The target was a helix-turn-helix type 11 domain-containing protein from Mesorhizobium, possibly just one domain of the full protein. The site was a helical surface with adjoining loops, and the binder was a nanobody.

Target sequence: MPGLREAKTFEVLTALGDHEVTTAQKLAARVKVSERTIYRYIRDLRSAGAPILSEAGLGYQLRKRGSSNG

Starting nanobody: QVQLQESGGGLVQAGGSLRLSCAASGRTDSLNVMGWFRQAPGKEREFVTAINLFVGIANYADSVKGRFTISRDNAKNTAYLQMNSLKPEDTAVYYCAGLPKGASYFRDKYAYWGQGTQVTVSS

This is the structural model for those sequences.
Amino acid sequence: MPGLREAKTFEVLTALGDHEVTTAQKLAARVKVSERTIYRYIRDLRSAGAPILSEAGLGYQLRKRGSSNG
Amino acid sequence: QVQLQESGGGLVQAGGSLRLSCAASGRTDSLNVMGWFRQAPGKEREFVTAINLFVGIANYADSVKGRFTISRDNAKNTAYLQMNSLKPEDTAVYYCAGLPKGASYFRDKYAYWGQGTQVTVSS
């Protein structure tokens, strides 16, 4: 069945739903996992098709779907 | 601000299938997630499944994995629940729920609820 293996991965996607930049540290605290686990969840979400951007030194952002200008 | 309306419930024999629909109206652009919960007589309401409306990625309760599929049609502001291989223990009132943007946890912050639709699976 299509879907995520872990419910906490869906919680990370939900936390990114405002399309704001969010640090790995903040995500880790929110879902109560290590920062290393957040990296794995982001990779899984990207593999599932989520357009997550990495902002060096700032964190992660779910990019709005659609045109490049928004 | 968002109204949810379920449809598609009914009586079905074990092994059968049903498809539920949940139409959202009002400020639907405020929704992040749509999902389904169910409540059997004498039991607490339980999570069934949810879908992220932006990317279409879903999460399923272990009890329904492989049998149920959630989908959405953003043009119609509608989420669907395809239920296959139904068992008597799936008998419940099924509630559609909506999670607004900005909420921290989808299970704790569902703000919008439908009135429910009965699903009865006979042996």

Numbering runs sequentially along each chain, not by an antibody scheme. At the start, the nanobody's CDR1 and CDR2 loops lay against the target's Phe10, Leu13 and Thr14, with CDR2 extending toward His19 and Leu62, while CDR3 met Glu11 and Arg30. All structures and binding effects here were predicted by computer, not measured in a laboratory. Each candidate was built from the incumbent, the best design so far, and compared with it.

## Candidate 1: position 52

With aspartate in place of Asn52 in CDR2, the nanobody's predicted grip loosened. Both side chains rested against the target's Phe10 and Leu13, but the binder's Val55 now lost touch with Leu13. Aspartate is nearly the same shape as asparagine, so the likely cost was holding a charge against a hydrophobic surface.

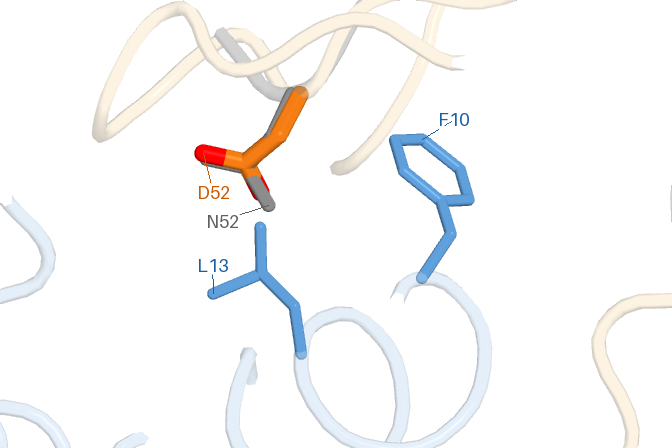
Aspartate (orange) in place of Asn52 (gray), beside the target's Phe10 and Leu13 (blue). These views use one predicted model apiece and draw its polar contacts as dashes; the text follows the consensus of the predictions, so the two can differ.

## Candidate 2: position 52

Arginine in place of Asn52 sharply reduced predicted target engagement. No reliable pose emerged, so there were no new contacts to read. A long, charged side chain probably suited the target's Phe10 and Leu13 poorly.

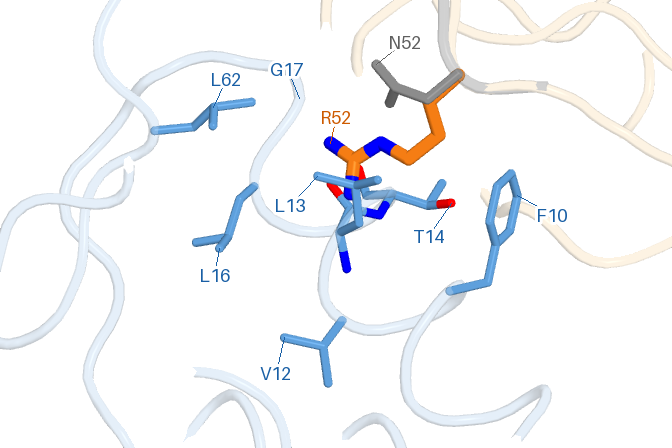
Arginine in place of Asn52, laid onto the earlier pose near the target's Phe10, Leu13 and Thr14.

## Candidate 3: positions 52, 54 and 105

Serine in place of both Asn52 and Phe54, with asparagine in place of Tyr105 in CDR3, was predicted to preserve affinity. Ser52 kept only the target's Leu13, Ser54 gave up the ring's broad contact with His19 and Leu62 through Arg65, and Asn105 lacked tyrosine's hydrogen bond to the Arg30 backbone. The binder's Val55 shifted from the target's Ala50 to Pro51 and Leu62. Gains and losses may have cancelled.

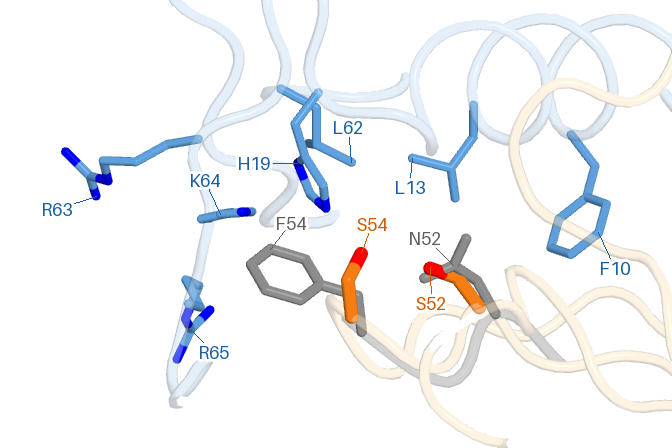
Serines in place of Asn52 and Phe54, with the target's Phe10, Leu13, His19 and Leu62.

## Candidate 4: position 105

Phenylalanine in place of Tyr105 made no real difference to computed binding. The pose shifted, and the ring no longer leaned on the target's Arg30, although a hydrogen bond involving backbone still linked the two residues. Tyrosine's hydroxyl appeared dispensable.

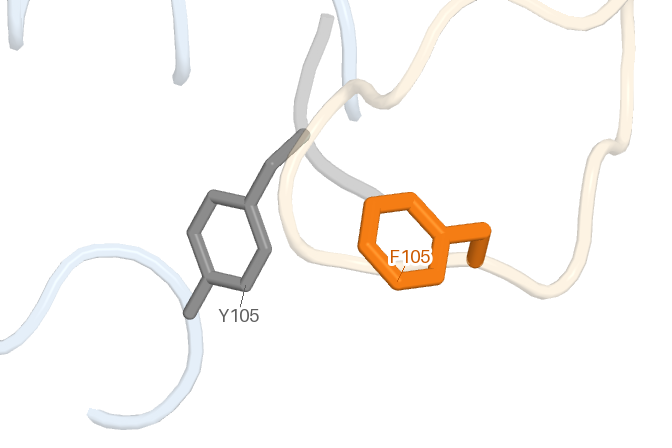
Phenylalanine in place of Tyr105, with the old binder laid onto the new pose and no target residue near enough to draw.

## Candidate 5: position 101

With arginine in place of Lys101 in CDR3, the modelled grip neither tightened nor loosened. Lysine had grazed the target's Gly17, and arginine settled against it. The charge was unchanged, and glycine offers little surface to bury.

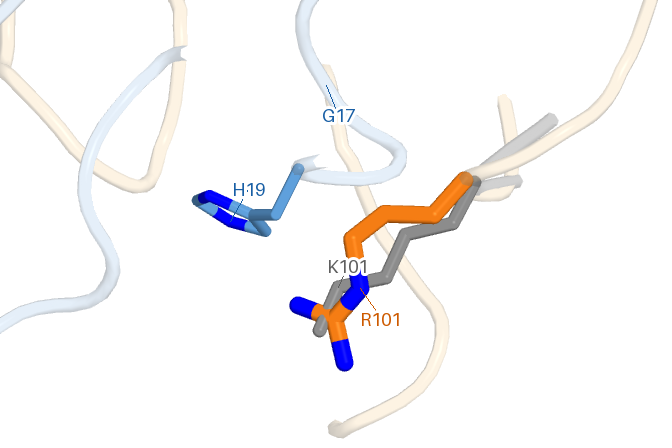
Arginine in place of Lys101, near the target's Gly17 and His19.

## Candidate 6: position 52

Serine in place of Asn52, this time alone, left predicted engagement comparable to the incumbent's. The shorter side chain kept the target's Leu13 but no longer reached Phe10, while the binder's Ile57 took over from Val55 against the target's Ala50. A small, uncharged residue seemed to be enough here.

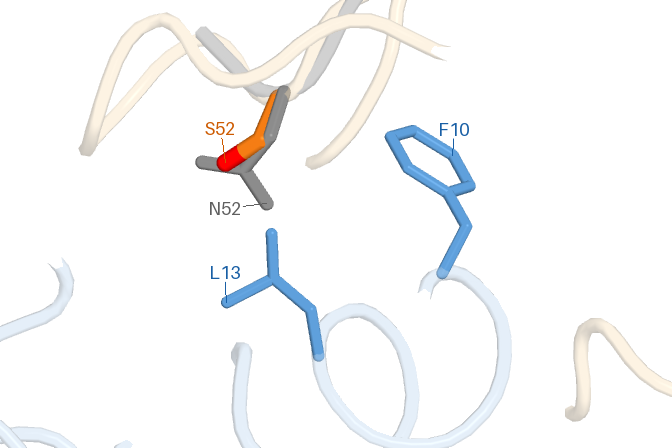
Serine in place of Asn52, beside the target's Phe10 and Leu13.

## Candidate 7: position 106

Tryptophan in place of Phe106 in CDR3 was predicted to maintain affinity. Either ring lay against the target's Glu11, and the larger one found no further partner. Elsewhere, the binder's Ile57 picked up the target's Ala50, without evident benefit.

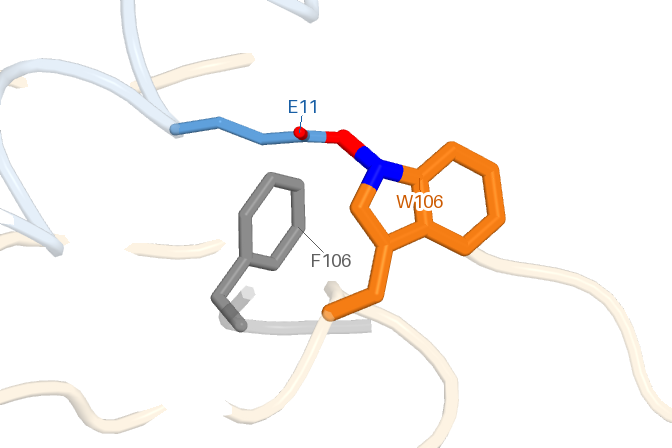
Tryptophan in place of Phe106 by the target's Glu11, with the old binder laid onto the new pose.

## Candidate 8: positions 52, 54 and 105

Methionine in place of Asn52, tryptophan in place of Phe54 and histidine in place of Tyr105 together left computed binding about level. Met52 kept the target's Phe10 and Leu13 and added Leu62. Trp54 hydrogen-bonded to the Arg63 backbone but lost Arg65, and His105 only brushed Glu11 and Arg30. Since methionine fitted, charge seemed a better explanation than length alone for the earlier results at position 52.

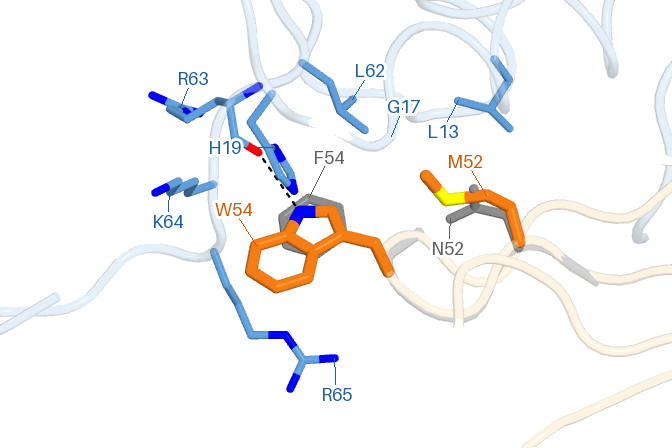
Methionine in place of Asn52 and tryptophan in place of Phe54, with the target's Leu13, His19, Leu62 and Arg63.

## Candidate 9: position 105

With asparagine in place of Tyr105 as the sole change, the predicted grip tightened, and this candidate became the incumbent. Tyrosine's packing and hydrogen bond with the target's Arg30 gave way to contact with Glu11. A smaller residue may have let CDR3 settle better against the helix. In hindsight, the serines of candidate 3 may have masked this gain.

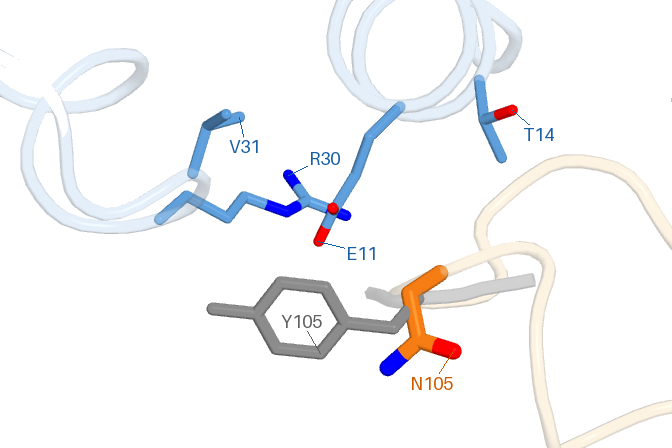
Asparagine in place of Tyr105, among the target's Glu11, Thr14 and Arg30.

## Candidate 10: positions 54, 55 and 104

Tyrosine in place of Phe54, alanine in place of Val55 and lysine in place of Ser104 reduced modelled engagement. Tyr54 kept the target's His19, Leu62 and Lys64 but lost Pro51 and Arg63. Ala55 retained the target's Ala50 and added Leu13, while Lys104 skimmed Glu11 where serine had skimmed Arg30. Poorer packing at position 54 was a plausible cause, but no change was isolated.

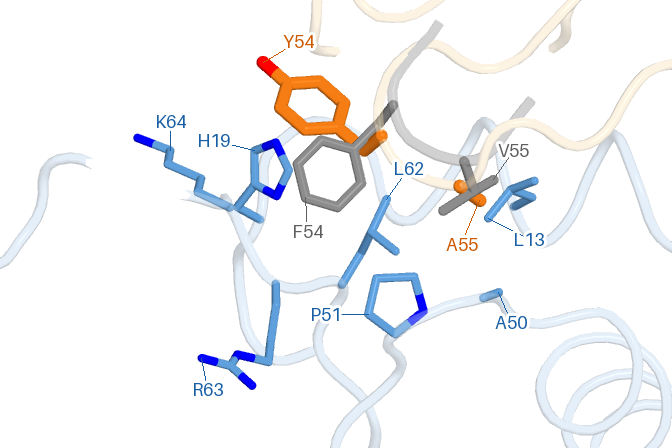
Tyrosine in place of Phe54 and alanine in place of Val55, with the target's Leu13, His19, Pro51 and Leu62.

## Candidate 11: positions 55, 103 and 104

Histidine in place of Val55, leucine in place of Ala103 and aspartate in place of Ser104 were predicted to reduce affinity severely. The complex could not be modelled with confidence. Valine had sat against the target's Ala50, while alanine and serine had lightly touched Thr14 and Arg30. A polar ring may have crowded valine's nonpolar niche, though either CDR3 change could have contributed.

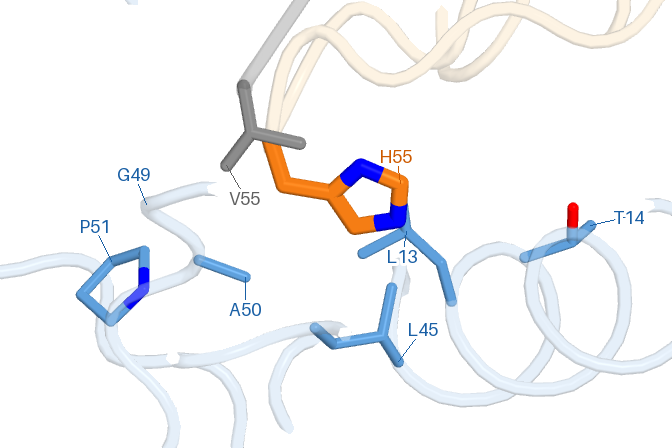
Histidine in place of Val55, laid onto the earlier pose near the target's Leu13, Leu45, Ala50 and Pro51.

## Candidate 12: position 33

Isoleucine in place of Val33 in CDR1 decreased computed binding. It kept the target's Phe10 and added Thr14, and the binder's Ile57 also reached Phe10. These added contacts did not explain the decline.

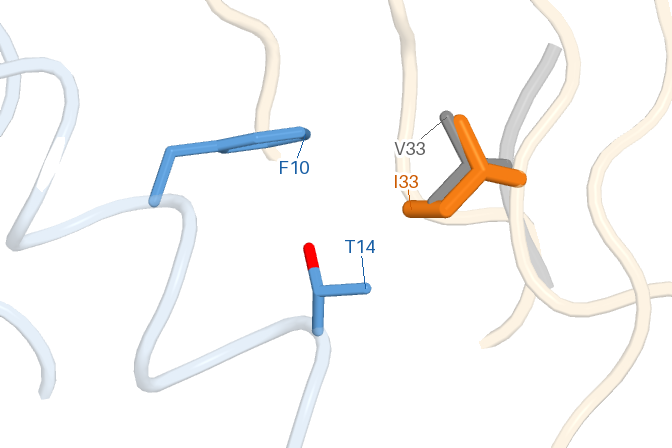
Isoleucine in place of Val33, beside the target's Phe10 and Thr14.

## Candidate 13: position 106

With isoleucine in place of Phe106, the predicted grip slackened. In the incumbent, the ring spanned the target's Ala7, Phe10 and Glu11, whereas isoleucine scarcely reached Glu11. Given that tryptophan had been tolerated, the position apparently needed a broad aromatic face, not merely a hydrophobic side chain.

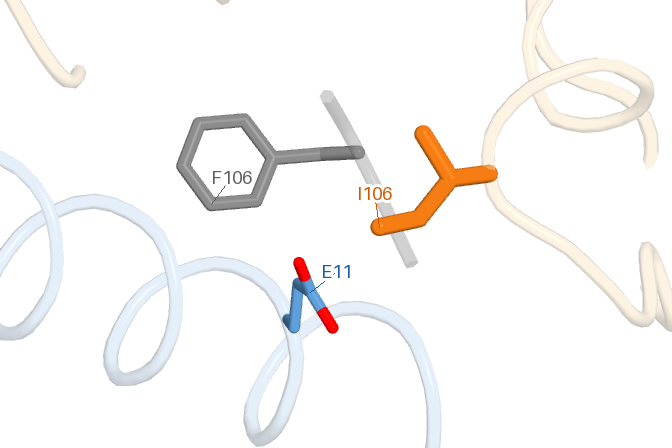
Isoleucine in place of Phe106 by the target's Glu11, with the old binder laid onto the new pose.

## Candidate 14: positions 33, 52 and 59

Isoleucine in place of Val33, serine in place of Asn52 and valine in place of Asn59 improved predicted engagement, and all three passed into the new incumbent. Ile33 stayed on the target's Phe10, and Ser52 kept only Leu13. In CDR2, Val59 touched Pro2 and Glu6 as well as Phe10, asparagine's old partner. The binder's framework residues Phe47 and Ala61 also met the target's Pro2 and Met1, respectively.

Isoleucine alone had fared worse and serine alone had been neutral, so valine's nonpolar reach toward the target's N-terminus was an appealing explanation. It was never tested alone, however, so the credit belonged to the combination.

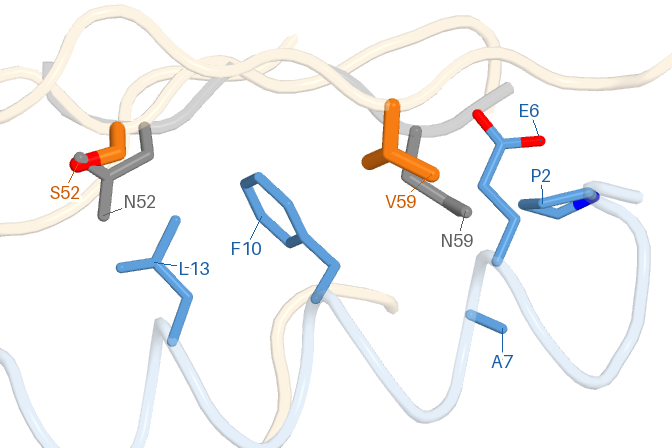
Valine in place of Asn59 and serine in place of Asn52, with the target's Pro2, Glu6, Phe10 and Leu13.

## Candidate 15: position 105

Aspartate in place of Asn105 was predicted to preserve affinity. Asparagine had by now only slight contact with the target's Glu11, and aspartate put a like charge nearby. Water at the edge of the interface may have softened the repulsion.

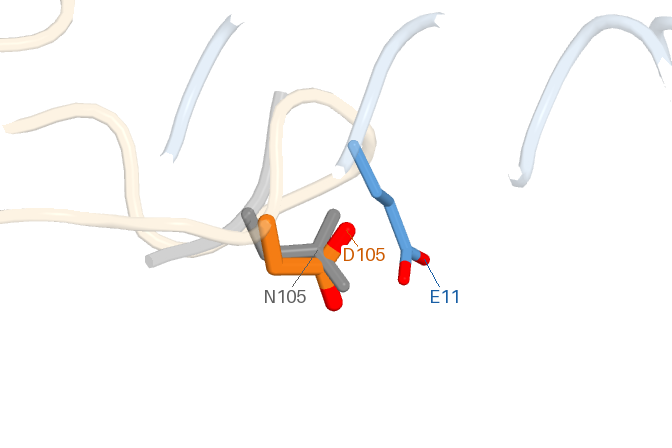
Aspartate in place of Asn105, near the target's Glu11.

## Candidate 16: position 107

Leucine in place of Arg107 in CDR3 increased computed binding and was carried forward. Arginine had touched the target's Met1 and formed a salt bridge with Glu11. Leucine gave up the bridge and nestled against both Met1 and Pro2. Exposed salt bridges often contribute little because water competes for both charges, so burying nonpolar surface was probably the better trade.

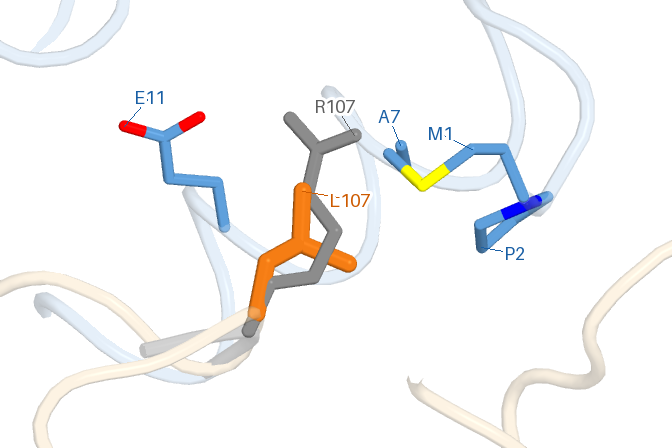
Leucine in place of Arg107, with the target's Met1, Pro2, Ala7 and Glu11.

## Candidate 17: position 107

With methionine in place of Leu107, the modelled grip held steady, and leucine stayed. Both covered the target's Met1 and Pro2, suggesting that nonpolar character mattered more than exact shape.

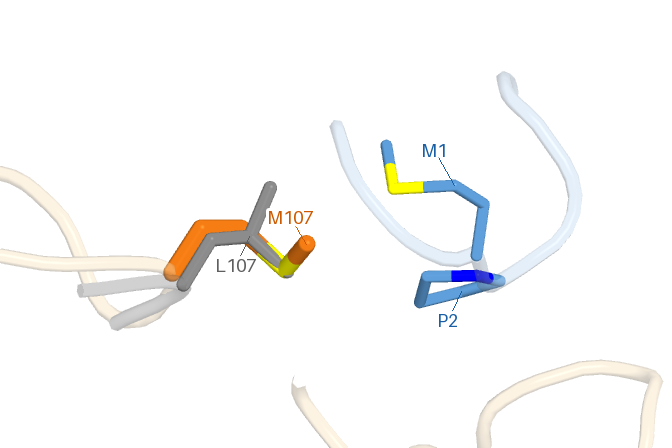
Methionine in place of Leu107, against the target's Met1 and Pro2.

## Candidate 18: position 104

Arginine in place of Ser104 left predicted engagement much as it was. Serine had grazed the target's Glu11 and Arg30, whereas arginine lay against Arg30. The added packing and the repulsion between positive charges may have offset each other.

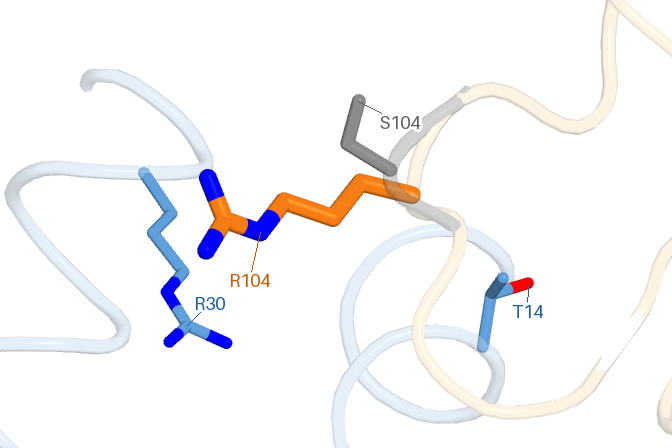
Arginine in place of Ser104, near the target's Thr14 and Arg30.

## Candidate 19: position 99

Tyrosine in place of Leu99 in CDR3 was predicted to weaken affinity greatly, and no dependable pose was found. Leucine had only just touched the target's Thr14, so a lost contact was an unlikely cause. The larger ring may have crowded the interface or disturbed the loop's shape.

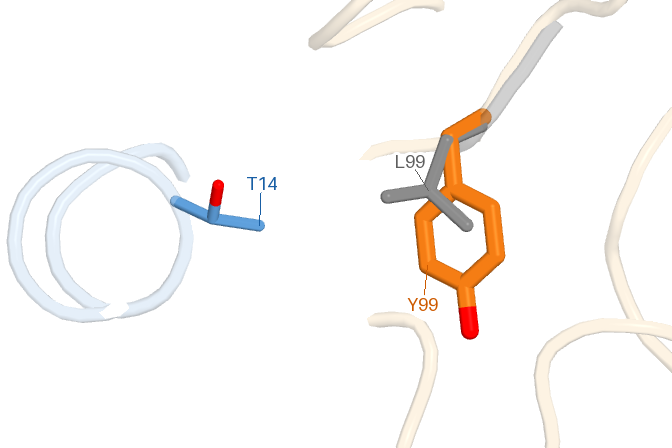
Tyrosine in place of Leu99, laid onto the earlier pose near the target's Thr14.

## The final design and its lessons

Candidate 16 was the best overall, with a confidently modelled interface and far better predicted binding than the starting nanobody. It carried isoleucine in place of Val33, serine in place of Asn52, valine in place of Asn59, asparagine in place of Tyr105 and leucine in place of Arg107.

Final nanobody: QVQLQESGGGLVQAGGSLRLSCAASGRTDSLNIMGWFRQAPGKEREFVTAISLFVGIAVYADSVKGRFTISRDNAKNTAYLQMNSLKPEDTAVYYCAGLPKGASNFLDKYAYWGQGTQVTVSS

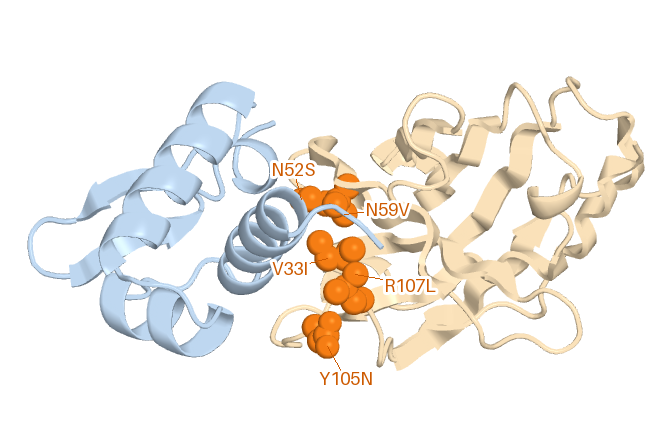
The final complex, with the target pale blue, the binder pale orange and the side chains that differ from the start as orange spheres.

The predictions favored a largely nonpolar cover for the target's Phe10 and Leu13, supplied by the binder's Ile33, Ala50, Ile57, Val59 and Phe106, with an uncharged residue at position 52. They favored an aromatic ring at 106, a small polar residue at 105, and leucine or methionine at 107, which joined the framework against the target's Met1 and Pro2. The binder's Phe54 and Val55 covered the neighboring patch around the target's His19, Ala50 and Leu62. Polar anchors included a hydrogen bond from the binder's Asn32 to the target's Thr14 backbone and a salt bridge from the binder's Lys65 to the target's Glu6.

The predictions argued against either charge at binder position 52, removing the ring at 106, tyrosine at 99 and isoleucine at 33 on its own, and more tentatively against histidine at 55. Charged side chains at 101, 104 and 105 brought no predicted gain. What this target appeared to want was well-fitted nonpolar packing along its first helix and N-terminus, even at the price of a salt bridge.